Minibinder design against ribosomal RNA small subunit methyltransferase G from Bacteroidota

Target sequence: MNVHHVLHSLAIAKVISFKAGTKVLDVGTGGGFPGIPLAIMFPEVDFFLVDSIGKKIKVVEGVAGALGLKNVIARQLRVETMKEKFDFIVSRAVTAFPAFVALTRKRIRENSFNDLSNGILYLKGGDFEEEIRDFKDKISVYNIPDFFEEEFFETKKLIYMKFLK

Starting binder: MSPEEFRELMEEVIEIAEIEKEIYLAIAEFMGLEDEELREAIRMMEEIIERFEEMAESGDREHLEEDIEKFNRIARALLARFRRHFRRNR

Structure prediction before any mutation:
Amino acid sequence: MNVHHVLHSLAIAKVISFKAGTKVLDVGTGGGFPGIPLAIMFPEVDFFLVDSIGKKIKVVEGVAGALGLKNVIARQLRVETMKEKFDFIVSRAVTAFPAFVALTRKRIRENSFNDLSNGILYLKGGDFEEEIRDFKDKISVYNIPDFFEEEFFETKKLIYMKFLK
Amino acid sequence: MSPEEFRELMEEVIEIAEIEKEIYLAIAEFMGLEDEELREAIRMMEEIIERFEEMAESGDREHLEEDIEKFNRIARALLARFRRHFRRNR
Repeated sequence: MNVHHVLHSLAIAKVISFKAGTKVLDVGTGGGFPGIPLAIMFPEVDFFLVDSIGKKIKVVEGVAGALGLKNVIARQLRVETMKEKFDFIVSRAVTAFPAFVALTRKRIRENSFNDLSNGILYLKGGDFEEEIRDFKDKISVYNIPDFFEEEFFETKKLIYMKFLK
Repeated sequence: MSPEEFRELMEEVIEIAEIEKEIYLAIAEFMGLEDEELREAIRMMEEIIERFEEMAESGDREHLEEDIEKFNRIARALLARFRRHFRRNR
């Protein structure tokens, strides 16, 4: 069943093909999701995987090391302590979307060069209509069943929010 | 190393291996790769994970490094396959 969670992560690749030199931050990466699958798919893109839990980062380092991945940096840290900026911030829903935006918006680089403007790509499942109500004019919502047919994905979404000054 | 410390080490080894296997399966599905070579690779990974579980229970580490190396060789072969497929479809 974890295969479906990994496939959910790869839904991001259905929405954007990251250009070489893109920098992506994965916040609350856990066991490396969505960051590791994306790093495999986009070897010319730099992926920064962060989590406050050291045991999770150990797992990420183990997987990246086993594969010899050269485009993954894993760090135990809290994202609010970072000063570096990124083209995209990705996450598999570890906090409510408004709180996630507040934590991460200052880490997004203003100047875009991909086909999609710099911003947030946020994987979500379950009920979240109330959670995003105040953002409806600022986001695009992709239905994961449009990409993958399995019933597991019936309620799964990808939320895109472009950078807003 | 104590039997308890070794069991904890093996739990980490097993967790990493299971995560890797599931990543490779998902990427193969994403790319539409489904053939006997893939199924054989996954079967071999599953057999190695079963041996890791047996090692965790028994404390017998005689073949641990050998099995880790074998697992890693299978994983890197899959990655090379995925990258050839990705390059062809760019």

All structures here are computed rather than measured, as is every verdict on whether a swap strengthens, weakens or maintains binding.

Step 1. The swap I16W, in helix 1 of the starting binder, is computed to be unfavorable. Isoleucine lies against target V59, G62 and V63. Tryptophan leaves V59, reaches A66 and hydrogen bonds to the G62 backbone, while binder E12 loses its salt bridge and packing with target K58. The large ring probably fits this stretch of target helix less well, despite the added hydrogen bond. The starting design remains the current lead.

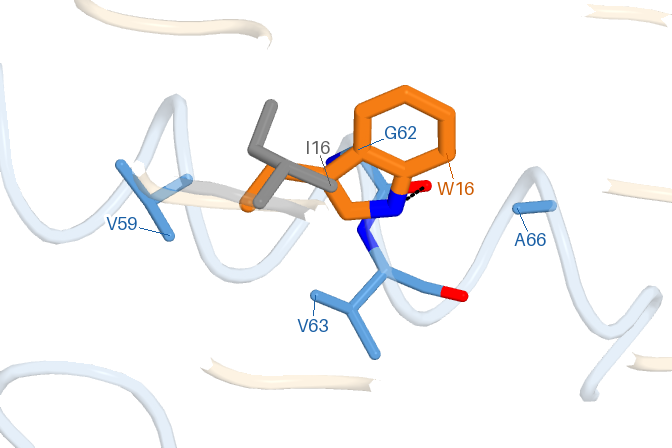
I16W beside target V59, G62, V63 and A66, with the old side chain in gray, the new one in orange and target residues in blue. In every panel, a dashed line is a polar contact in that particular model; the text counts only contacts that most of the models share.

Step 2. I23T, in helix 1, is computed to be neutral. Isoleucine meets target V6, F33 and I36, whereas threonine keeps V6 and trades the other two for P37. Threonine is also beta-branched and retains a methyl group, which may let it serve in this hydrophobic patch. The current lead keeps I23.

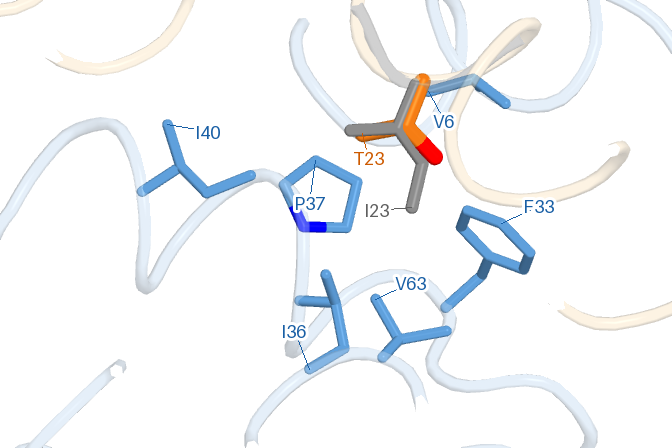
I23T among target V6, F33, I36, P37, I40 and V63.

Step 3. In helix 3, L79W is computed to be unfavorable. Leucine rests on target L67, and tryptophan rests on I40 instead. Helix 1 also feels the change: binder E20 moves from target V63 to L67, I23 loses target F33, and E12 no longer packs on target K58. This suggests that the extra bulk disturbs how helix 1 sits. L79 stays.

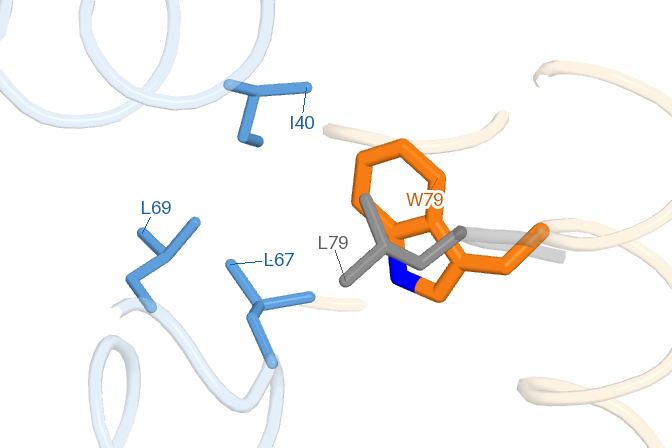
L79W near target I40, L67 and L69.

Step 4. F86Y, near the end of helix 3, comes out neutral in the computation. Phenylalanine only grazes target M41, while tyrosine settles against it. The closer contact brings no clear predicted benefit, perhaps because it lies at the rim of the site. The current lead is unchanged.

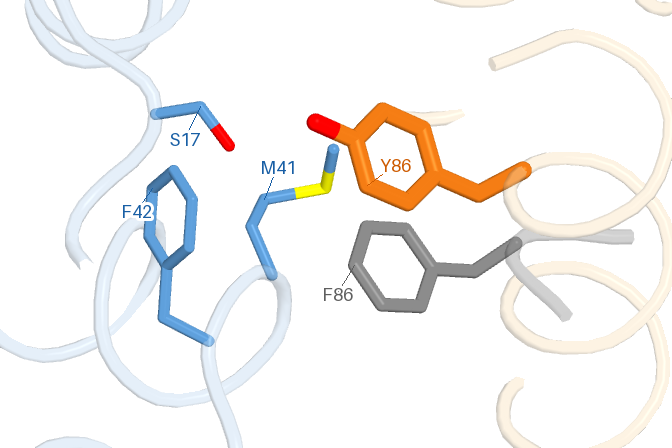
F86Y near target S17, M41 and F42.

Step 5. E22A, in helix 1, is computed to be favorable. Glutamate and alanine both touch target N2 and V3, so the contacts do not explain the gain. Alanine suits a helix, and it may spare the cost of partly burying a charge that has no salt bridge to the target. The design with A22 becomes the current lead.

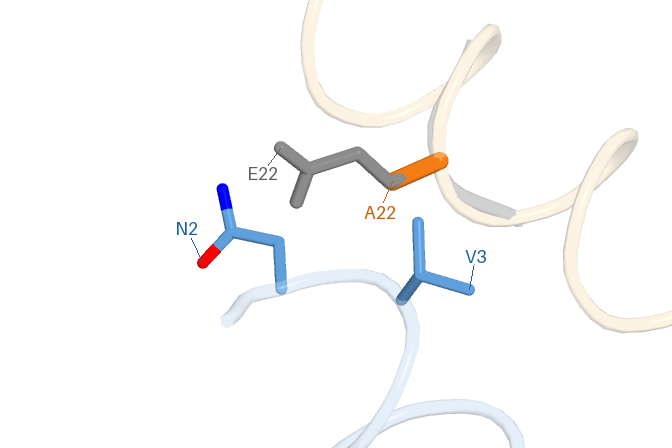
E22A beside target N2 and V3.

Step 6. Together, the helix 1 swaps E20F and L25W are computed to be unfavorable. Glutamate at position 20 contacts target V63, and phenylalanine spreads over V63, A66 and L67. Tryptophan at position 25 meets only target V3, as leucine does. Meanwhile binder I16 loses target G62 and binder N72 loses target A66. The phenylalanine may be crowding its neighbors off that target helix, but the effects of the two swaps cannot be separated. Neither is kept.

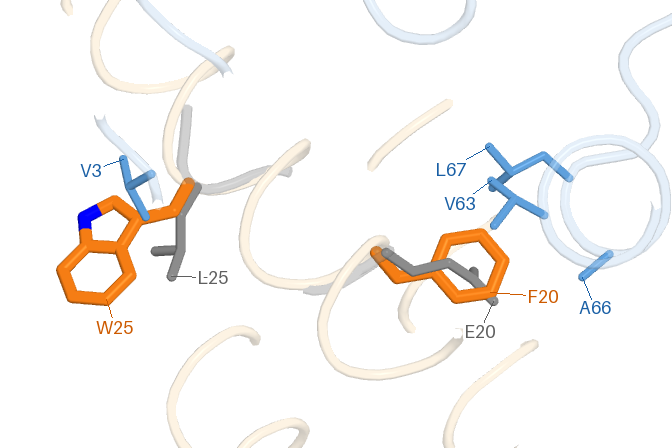
E20F and L25W with target V3, V63, A66 and L67.

Step 7. The computation finds A26Q, in helix 1, strongly unfavorable. Alanine sits against target V6 and L7. Glutamine keeps both, adds H4, and hydrogen bonds to the backbone of V3, V6 and L7. Binder M31 gains target M41, but I23 comes away from target F33 and I36, and E20 from target V63. The helices seem to approach too closely here for a long polar side chain, whose hydrogen bonds do not repay the disrupted packing. The current lead retains A26.

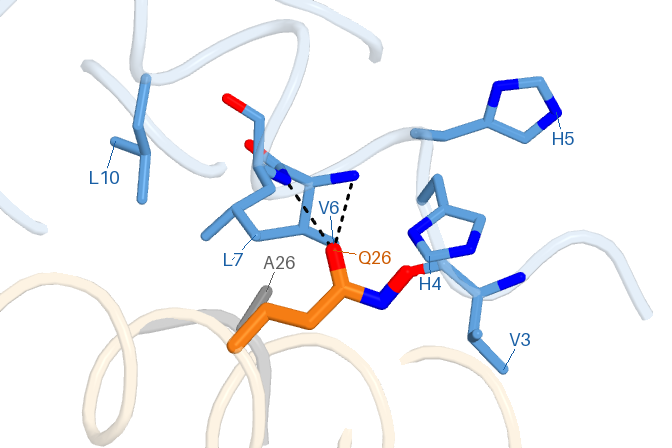
A26Q against target V3, H4, H5, V6, L7 and L10.

Step 8. E12L in helix 1, combined with F86K in helix 3, is computed to be favorable. In the current lead, E12 has no stable contact with the target, whereas leucine reaches target V59. F86 by now lies against target M41, and lysine preserves that contact while adding a hydrogen bond to the M41 backbone. Binder I16 also gains target V59, and binder M31 gains target M41. Added hydrophobic cover at one end of the site and a polar anchor at the other could each help, so neither swap can take the credit alone. Both enter the current lead.

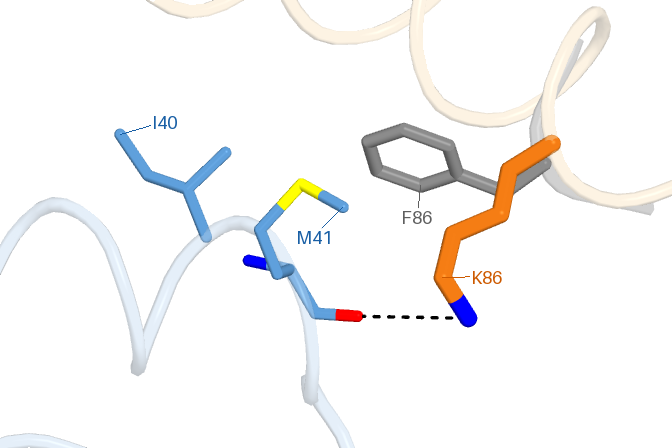
F86K beside target I40 and M41.

Step 9. A26G is computed to make little difference. Where alanine presses on target V6 and L7, glycine only brushes V3, V6, L7 and L10, and binder I23 loses target V6. Set beside the glutamine result, this suggests that smallness matters more here than the contacts made by the alanine methyl group. A26 is retained.

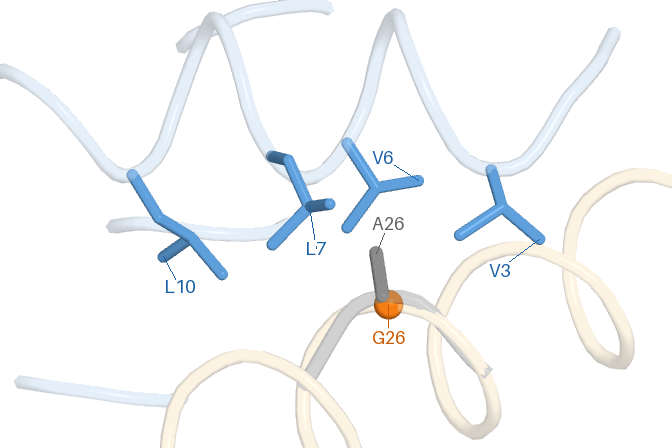
A26G facing target V3, V6, L7 and L10.

Step 10. The pairing of I19L in helix 1 with R76M in helix 3 is computed to be strongly unfavorable. Leucine touches target F33 and V63 just as isoleucine does. Arginine, however, lies on target L67 and hydrogen bonds to the backbone of G65 and A66, while methionine finds no lasting contact. Binder I23 loses target F33 and binder N72 loses target A66, although A22 picks up target N2. Arginine is well suited to the exposed carbonyls at the end of a helix, so its removal is a plausible cause, but the altered branching at position 19 may also contribute. Both swaps are dropped.

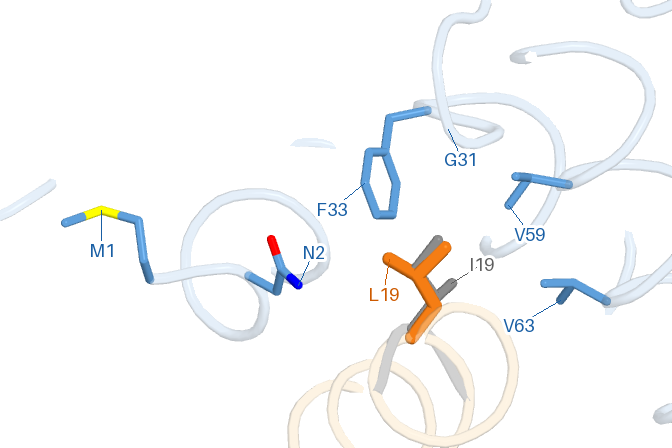
I19L with target M1, N2, G31, F33, V59 and V63.

Step 11. L25M in helix 1 and A75V in helix 3 are jointly computed to be neutral. Methionine takes over the contact of leucine with target V3. Valine fills out against target L67, which alanine scarcely reaches. Both swaps keep the side chain nonpolar and of modest size, which may be why the pair is tolerated. The current lead stays as it is.

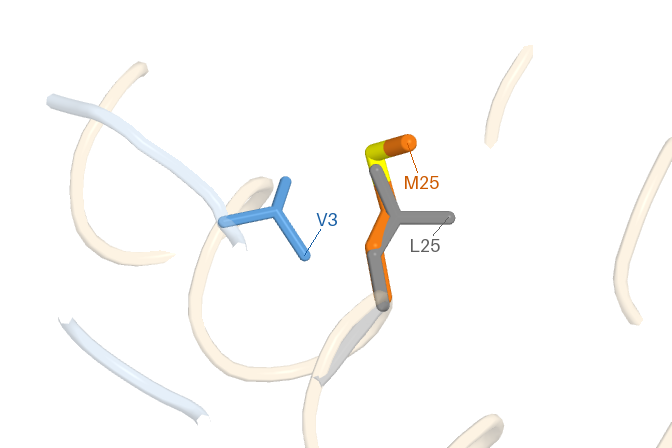
L25M beside target V3.

Step 12. E20A, in helix 1, is computed to be favorable. Glutamate now only skims target V63, A66 and L67, and alanine skims just L67. Binder R76 extends its contacts to target G68, while I16 gives up target V59. Since alanine contributes so little contact, the gain probably comes from removing a carboxylate beside a nonpolar surface without adding bulk, as the phenylalanine of step 6 does. A20 joins the current lead.

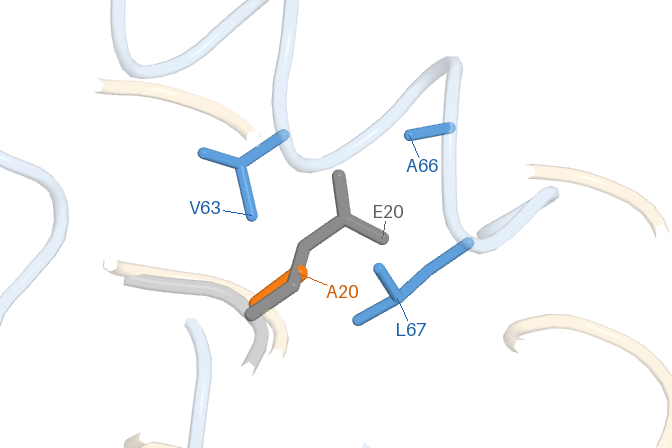
E20A near target V63, A66 and L67.

Step 13. For I16V, the computed effect is neutral. Valine holds the same contacts as isoleucine, with target G62 and V63. Elsewhere, binder L12 gains target K58 and binder F30 loses target A13. A compact branched side chain appears sufficient here, consistent with the poorer showing of tryptophan. The current lead keeps I16.

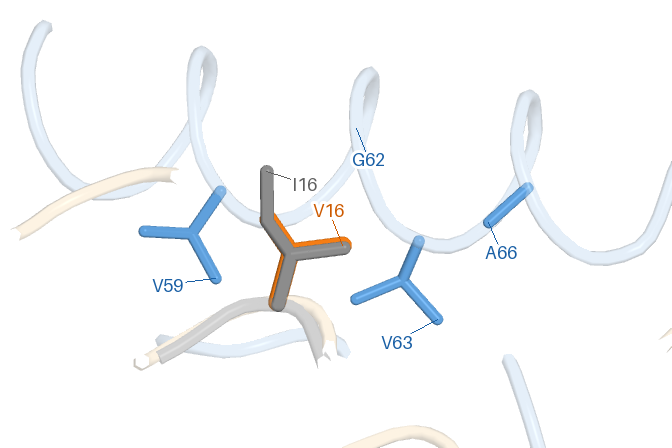
I16V beside target V59, G62, V63 and A66.

Step 14. I27V, in helix 1, is likewise computed to be neutral. Both residues lean on target I40, and binder A75 gains a contact with target L67. The extra carbon of isoleucine seems dispensable, but removing it offers no clear advantage, and I27 stays.

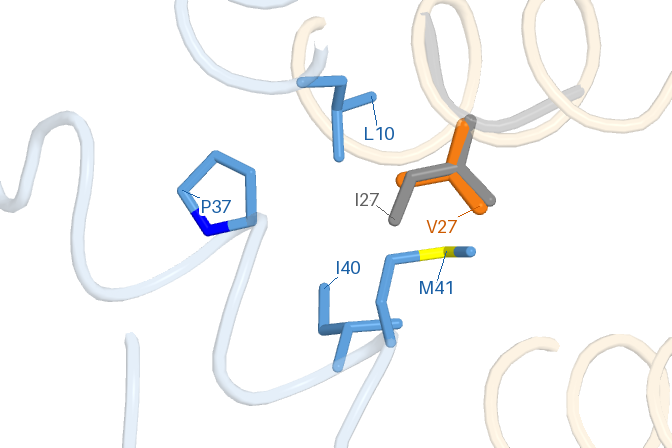
I27V among target L10, P37, I40 and M41.

Step 15. Repeated on the current lead, I23T is again computed to be neutral. As in step 2, threonine holds target V6 and exchanges F33 and I36 for P37. Binder I19 gains target G31, while R76 lets go of target G68. The same result in two backgrounds supports the idea that a smaller branched residue is acceptable here. The swap is not carried forward.

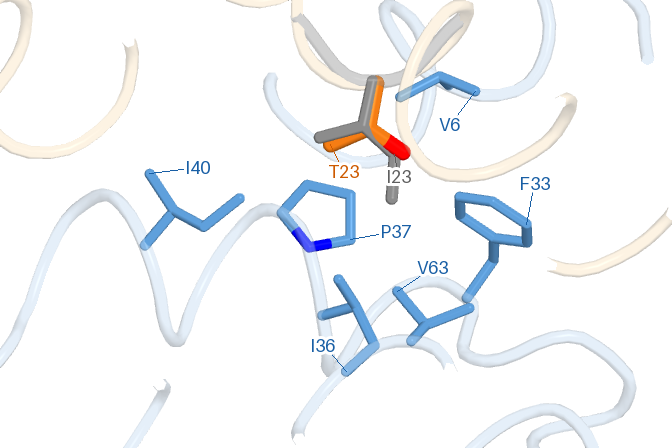
I23T among target V6, F33, I36, P37, I40 and V63.

The best design overall is the lead from step 12, which carries E12L, E20A, E22A and F86K. It is computed to be far more favorable than the start, and its interface is predicted with confidence.

Final binder: MSPEEFRELMELVIEIAEIAKAIYLAIAEFMGLEDEELREAIRMMEEIIERFEEMAESGDREHLEEDIEKFNRIARALLARFRRHKRRNR

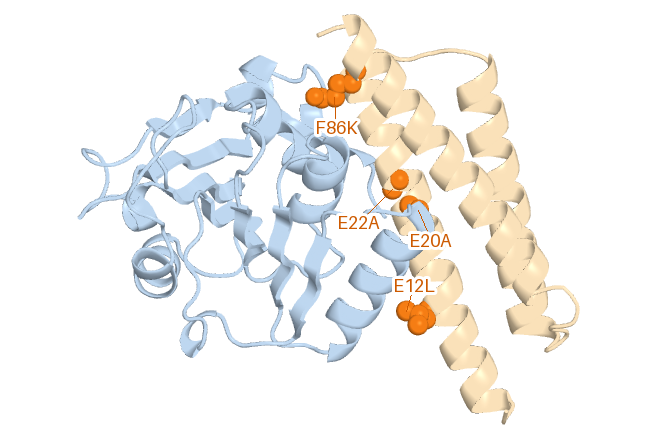
The final complex, with the target in pale blue, the binder in pale orange and side chains that differ from the start as orange spheres.

The predictions favor a binder that lays a nonpolar helical face across this largely hydrophobic site. In helix 1, binder L12, I16 and I19 cover target V59, G62, V63 and F33. Binder I23 and I27 meet target V6, F33, I36 and I40, with Y24 on target L67, L25 on target V3 and M31 on target M41. Binder F30, never varied, spans target L7, L10, A13, K14, M41 and F148. Positions 16, 23 and 27 suit branched side chains and each tolerates a smaller one. Position 26 calls for alanine or glycine, and alanine is preferred to glutamate at positions 20 and 22.

From helix 3, the predictions favor leucine at position 79, next to target I40, flanked by long basic side chains that reach the target backbone: R76 at G65 and A66, and K86 at M41. The support for those two, as for L12 and I19, comes from paired swaps. The changes to avoid are tryptophan at positions 16 and 79, glutamine at position 26, and the combinations E20F with L25W and I19L with R76M. New contacts or hydrogen bonds bring no predicted gain in these steps when the side chain making them appears to displace the surrounding packing.